# Designing a minibinder for a DUF4242 domain-containing protein

The target is a DUF4242 domain-containing protein from the Terrabacteria group.

Target sequence: MARYLVIHTPIELEDTSVQVPARMAELARFAGAEDANPRWLKTWSPDLSDDRIFSLWDAERGAEIERVLLRFDFSTHMRMEALRVWEWGPEEVLASDTNVSVTSTE

Starting binder sequence: FLEEYEKYAKKLIEYGKKHNISPSRVYMKLIIFYGRIAPGHDAKEQYEKIKEVFEEIVEEMKRAQQ

In silico complex, binder last:
């Protein structure tokens, strides 16, 4: 199981047909469940001037995320790129700093 | 909630068609629109939020055409 940052971008095709994305709640129930695999964790929408969307997933492979998005009809007008990531921040840094303060020059 | 979202989403689609905006970019705006209004818990607040966000998206689509 790995953590993925997924970047969703518009597909610049000549297809003029746009359908309302009506299956968001179905996606949330299916992929948002605690035992889901792959599991949708979170989505960020940037400022309205940006046409990208970012989501966070747990999955064994990025292809599995793509298959779920396809299954619920979220691939018709946007593509995805899944980046394997390792999350860290101040809490991890401060915990490491505490460990480093153990006397190594005894 | 879904019925009202779909009403305004269709308006965004029609705006995009009228002004020759890329279908995929309109689609991304529909997803963003959903995410901006879905967290509402009070029905009155949700309806007001839908109209507010819809207007913001229309204004952004106008700016993108310039």
């Amino acid at each position: 199981m790995a953590r993925y940052l997924v970047i969703h971008t518009p597909i610049e095709l000549e297809d003029t047909s746009v359908q309302v994305p009506a299956r968001m709640a179905e996606l949330a129930r299916f992929a948002g469940a605690e035992d889901a695999n792959p599991r949708w964790l979170k989505t960020w929408s940037p400022d309205l001037s940006d046409d990208r969307i970012f989501s966070l997933w747990d999955a064994e492979r990025g292809a599995e995320i793509e298959r779920v998005l396809l299954r619920f009809d979220f691939s018709t007008h946007m593509r995805m790129e899944a980046l394997r990531v390792w999350e860290w921040g101040p809490e991890e840094v401060l915990a490491s700093d505490t460990n480093v303060s153990v006397t190594s020059t005894e | 909630f879904l019925e009202e979202y779909e009403k305004y989403a269709k308006k965004l689609i029609e705006y995009g068609k009228k002004h020759n905006i890329s279908p995929s970019r309109v689609y991304m705006k529909l997803i963003i629109f959903y995410g901006r209004i879905a967290p509402g818990h009070d029905a009155k607040e949700q309806y007001e939020k839908i109209k507010e966000v819809f207007e913001e998206i229309v204004e952004e689509m106008k700016r993108a055409q310039q």

All structures here are models, and every statement about binding is a prediction drawn from a computed interface, not a measurement.

## The binder's second helix and the target loops around it

The first variant changes binder proline 39 to methionine and is predicted to bind better than the starting design. Neither residue holds a steady contact with the target, so the effect is presumably indirect. Elsewhere, binder Tyr5 gains target Pro21, Ile13 gains target Val20, and Ser24 hydrogen-bonds to target Glu12, while Pro23, Ser24 and Tyr27 each give up an interaction. Proline lacks a backbone NH, so replacing it may relax the second helix. This variant becomes the baseline.

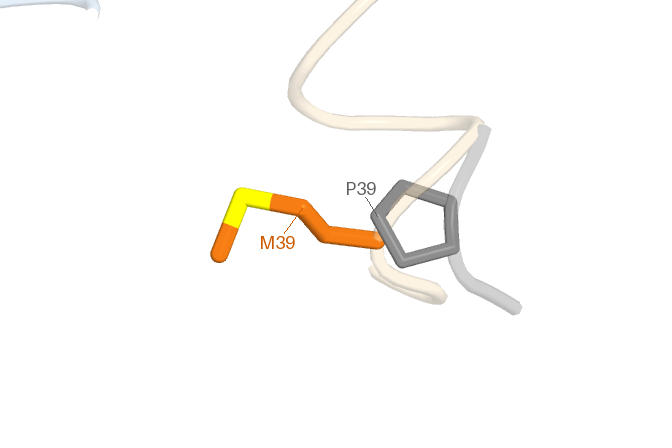
Proline 39 to methionine, with the old side chain gray and the new one orange; target residues, blue in these close-ups, are too distant to appear. Each close-up shows one of several predicted models, with close polar atoms joined by dashes; the description keeps to bonds found in a majority of the models.

Changing binder leucine 30 to phenylalanine is predicted to be deleterious. Leu30 rests against target Pro21, and the ring extends that contact to Val18 and Val20. However, the newly acquired contacts of binder Tyr5, Ile13 and Ser24 disappear, and older ones return. The ring may displace this hydrophobic target loop, so touching more residues need not mean a better fit. Leu30 stays.

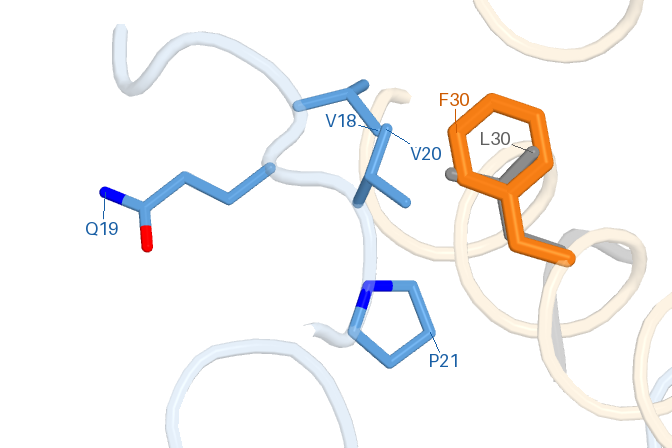
Leucine 30 to phenylalanine, beside target Val18, Gln19, Val20 and Pro21.

With binder serine 24 to tryptophan and lysine 29 to leucine together, predicted binding is much weaker. Trp24 keeps the serine's contacts with target Pro10, Ile11 and Glu12 and also reaches Asp51. Lys29 forms a salt bridge with target Asp51 and hydrogen bonds to the backbone of Leu48 and Asp50, whereas Leu29 only grazes Leu48. Binder Arg25 also loses its salt bridge to Asp51. Crowding by tryptophan and the loss of charge pairing are both plausible causes, and neither substitution is kept.

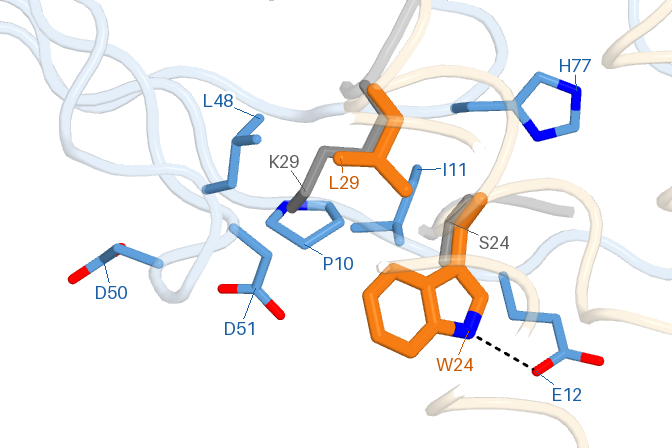
Serine 24 to tryptophan and lysine 29 to leucine, with target Pro10, Ile11, Glu12, Leu48, Asp50, Asp51 and His77.

Substituting binder isoleucine 32 to tyrosine is predicted to be neutral. Ile32 lies against target Ser45 and Ile53. Tyr32 keeps Ser45 but trades Ile53 for Leu48, which binder Arg36 no longer touches. One hydrophobic contact seems to substitute for another, and the baseline retains isoleucine.

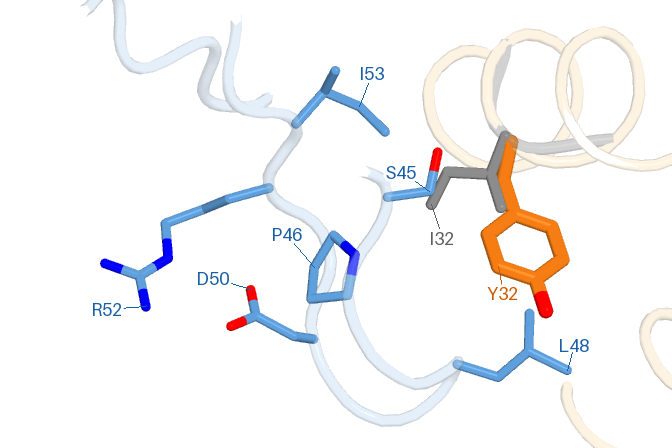
Isoleucine 32 to tyrosine, near target Ser45, Pro46, Leu48 and Ile53.

Binder arginine 25 to glutamine leaves predicted binding about the same. The arginine's salt bridge to target Asp51 gives way to a glancing contact, and binder Met28 also loses touch with Asp51. This bridge appears dispensable, perhaps because Lys29 still pairs with the same aspartate. The baseline is unchanged.

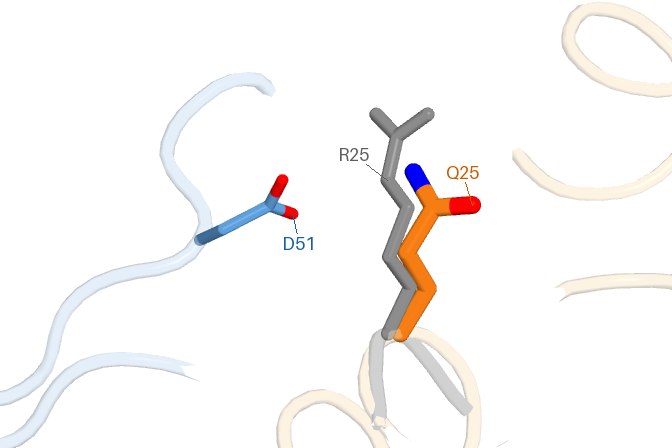
Arginine 25 to glutamine, opposite target Asp51.

## The center of the interface and its neighbors

When binder methionine 28 to phenylalanine is combined with isoleucine 50 to leucine, the modelled interface deteriorates sharply. Met28 sits among target His8, Thr9, Pro10, Asp51, Arg52, Ile53 and Met78, and Phe28 touches the same set. Position 50, in the third helix, meets target Leu48 either way. Nearby, binder Ser24 loses its hydrogen bond to Glu12, and Arg25 and Lys29 pack less closely against the target. A rigid ring may fit this enclosed site less well than flexible methionine, although the substitution at 50 could also contribute. Both are discarded.

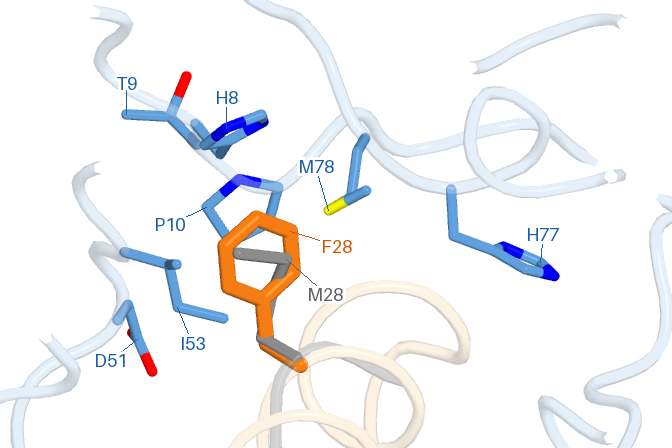
Methionine 28 to phenylalanine, among target His8, Thr9, Pro10, Asp51, Ile53, His77 and Met78.

For binder leucine 30 to isoleucine, the prediction is neutral. Both isomers contact target Pro21, and nothing else shifts. Set beside the phenylalanine variant, this suggests that the site accepts different branching more readily than added bulk. Leucine remains.

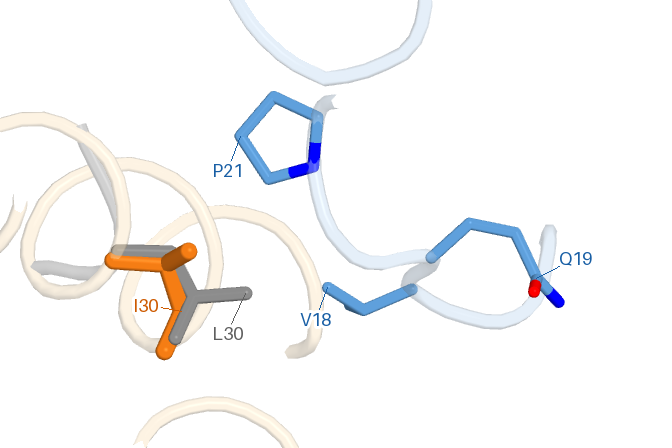
Leucine 30 to isoleucine, beside target Val18, Gln19 and Pro21.

The variant with binder serine 24 to aspartate and tyrosine 34 to leucine is predicted to bind far more weakly. Asp24 hydrogen-bonds to the backbone of target Glu12 and Leu13, but it loses Pro10 and brings a negative charge close to Glu12. Binder Ser22 no longer bonds to that glutamate. Meanwhile, the shorter Leu34 loses the tyrosine's contact with target Met24. Charge repulsion, lost packing or both could be responsible, and the pair is dropped.

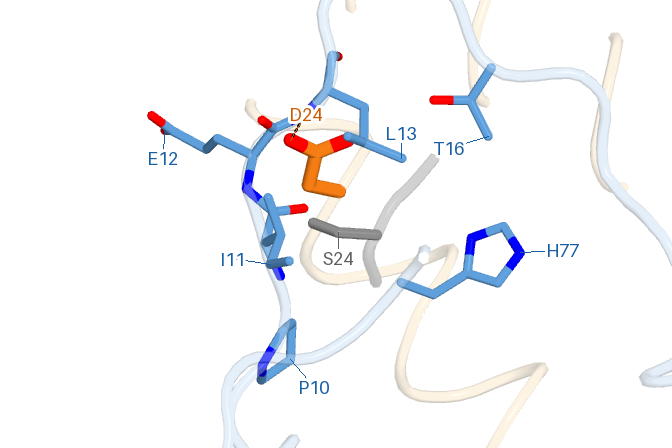
Serine 24 to aspartate, with target Pro10, Ile11, Glu12, Leu13, Thr16 and His77.

Pairing binder isoleucine 31 to tryptophan with lysine 49 to phenylalanine is predicted to be strongly deleterious. Ile31 occupies a hydrophobic patch formed by target Pro21, Met24, Ile53 and Phe74, and Trp31 adds Met78. Phe49 settles against target Leu48, which the lysine only brushes. Yet binder Ile13 loses Val20, Arg36 loses Leu48, and Ser24 exchanges its bond to Glu12 for one to the Ile11 backbone. Tryptophan may overfill the patch, but its effect cannot be separated from that of Phe49. The baseline stands.

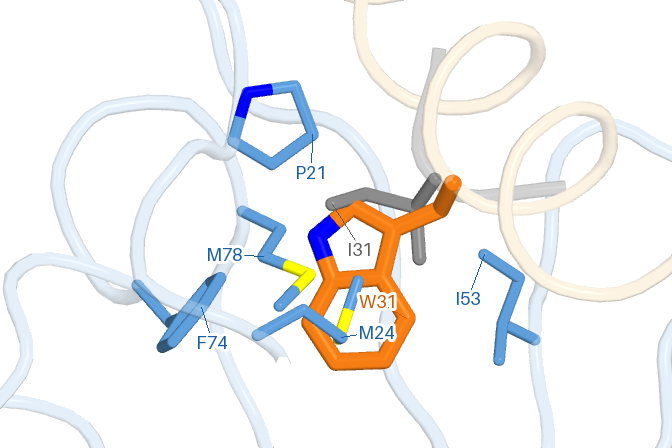
Isoleucine 31 to tryptophan, against target Pro21, Met24, Ile53, Phe74 and Met78.

With binder phenylalanine 1 to methionine and serine 24 to glycine, the modelled interface improves. Position 1 has no steady target contact before or after. Gly24 gives up the serine's hydrogen bond to target Glu12 and only skims Pro10, Ile11 and His77, while binder Tyr27 regains target Pro21. Removing the side chain may let the helix seat more comfortably, which would fit the poor predictions for the tryptophan and aspartate variants. Position 24 is never changed alone, however, so this remains an inference. Both substitutions enter the baseline.

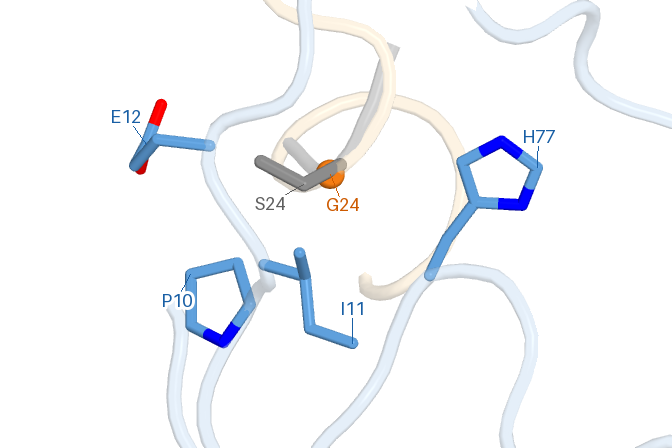
Serine 24 to glycine, next to target Pro10, Ile11, Glu12 and His77.

## The rim and the binder's outer helices

Changing binder lysine 49 to isoleucine makes no appreciable difference to predicted binding. Either side chain just brushes target Leu48, so the added hydrophobicity probably finds little surface to bury. Lys49 is retained.

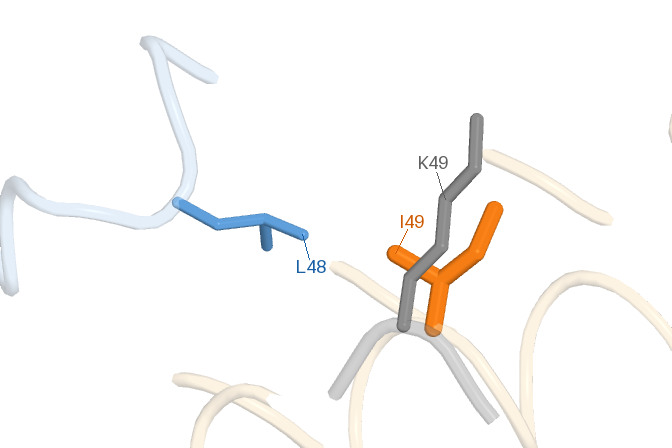
Lysine 49 to isoleucine, near target Leu48.

Binder leucine 2 to glutamate, together with glutamate 60 to valine, is predicted to be neutral. Glu2 makes a faint new contact with target Ala25, and position 60 has no steady partner in either form. Both appear too peripheral to matter much, and neither is adopted.

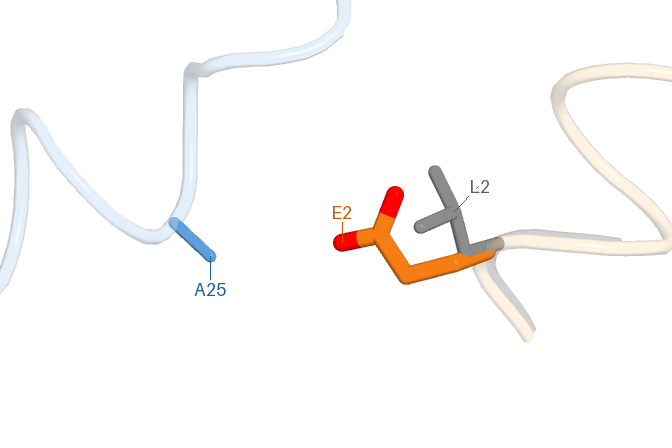
Leucine 2 to glutamate, near target Ala25.

On its own, binder glutamate 60 to valine is predicted to bind about as well as the baseline. Again, neither residue engages the target. This suggests that the preceding variant does not conceal a gain cancelled by a loss. Glu60 stays.

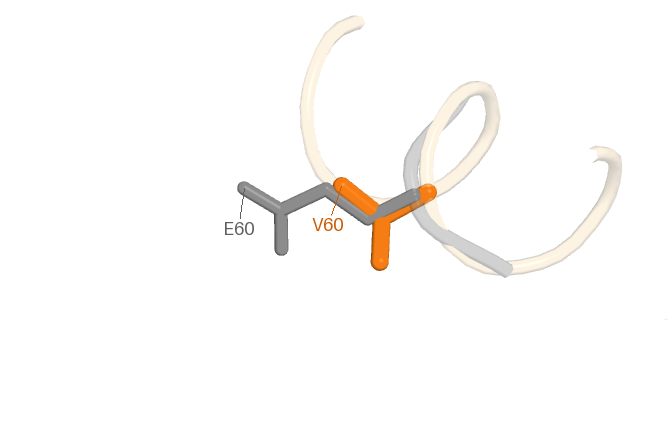
Glutamate 60 to valine, with no target residue close enough to be drawn.

Substituting binder arginine 25 to histidine leaves the modelled interface about as good as before. His25 stays against target Asp51 and replaces the salt bridge with hydrogen bonds to Asp51 and Glu12. As with glutamine, a polar residue seems sufficient at this acidic edge. Arginine is kept.

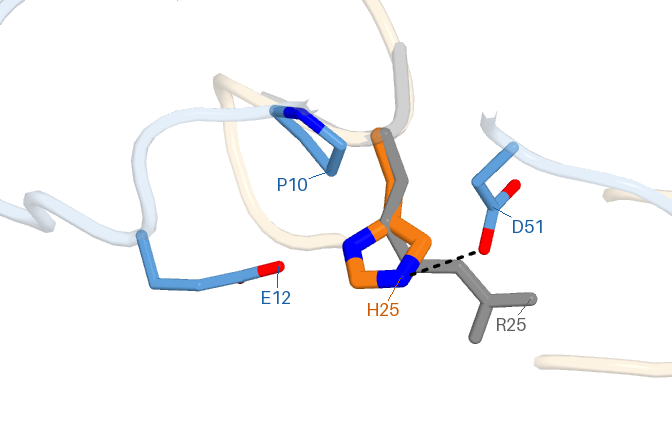
Arginine 25 to histidine, with target Pro10, Glu12 and Asp51.

Combining binder glutamate 60 to valine with glutamine 65 to asparagine has a neutral predicted effect. Neither third-helix position contacts the target steadily, before or after, and the baseline remains as it is.

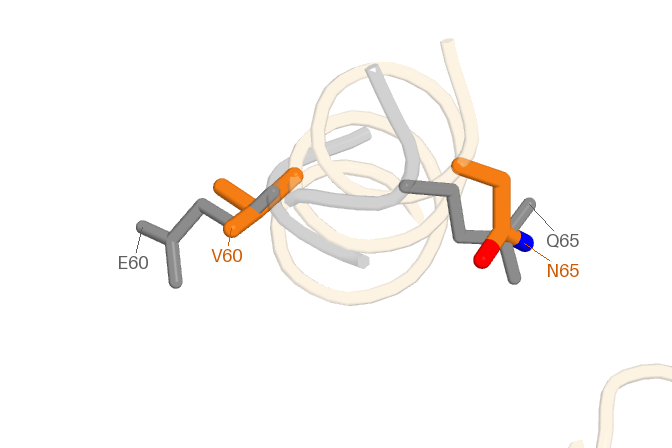
Glutamate 60 to valine and glutamine 65 to asparagine, with no target residue near enough to be drawn.

## The target loop from Val18 to Pro21

The variant changing binder leucine 30 to tyrosine is predicted to bind much worse. Tyr30 keeps target Pro21 and adds Val20, but binder Tyr5 and Ala9 lose Val20, and Ile13 loses Gln19. As with phenylalanine, a ring here appears to compete with the first helix for the same loop. The hydroxyl may add a cost in these nonpolar surroundings. Leu30 is retained.

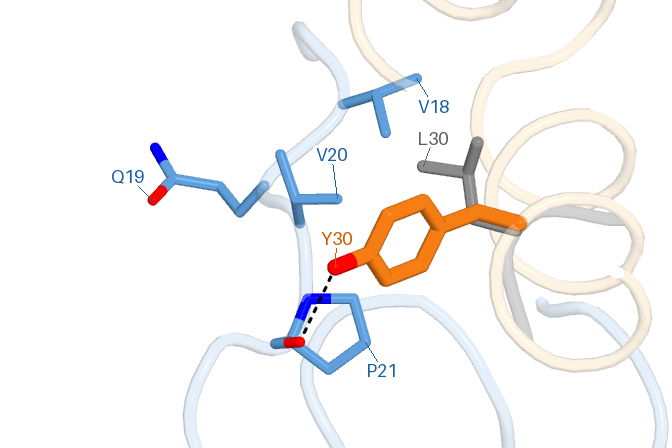
Leucine 30 to tyrosine, beside target Val18, Gln19, Val20 and Pro21.

## What the target asks of a binder

The best design overall carries phenylalanine 1 to methionine, serine 24 to glycine and proline 39 to methionine. It is predicted to bind far better than the starting design, and its interface is modelled with confidence.

Final binder sequence: MLEEYEKYAKKLIEYGKKHNISPGRVYMKLIIFYGRIAMGHDAKEQYEKIKEVFEEIVEEMKRAQQ

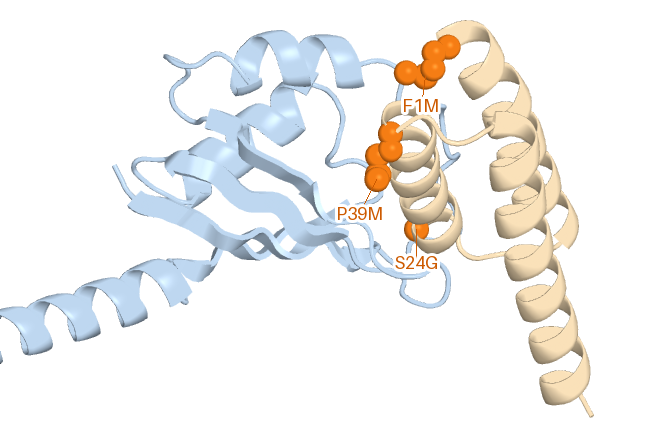
The final complex, with the target pale blue, the binder pale orange and the side chains that differ from the start as orange spheres.

The binder's second helix carries most of the modelled interface. The predictions favor keeping flexible Met28 in the site around target His8, Pro10, Ile53 and Met78, and compact Ile31 against target Pro21, Met24, Ile53 and Phe74. They also favor keeping Tyr34 on target Met24 and a positive Lys29 at target Asp51. All these preferences come from paired substitutions and are therefore tentative, as is the preference for glycine over bulky or acidic residues at 24. Binder Tyr27, never varied, lies against target Val18, Pro21, His77 and Met78 and hydrogen-bonds to the Asp73 backbone.

The clearest predicted preference is at binder position 30: use leucine or isoleucine and avoid aromatic rings. This seems to leave room for binder Tyr5, Ala9 and Ile13 to cover the target loop around Val20. Away from the interface, methionine is favored over proline at 39.

The predictions allow more freedom at the edges. Binder position 25 accepts arginine, glutamine or histidine, 32 accepts isoleucine or tyrosine, and 49 accepts lysine or isoleucine, while the substitutions tried at 2, 60 and 65 matter little. Overall, the models favor snug hydrophobic side chains at the center, polar ones facing target Asp51, and no extra bulk added merely to reach more of the target.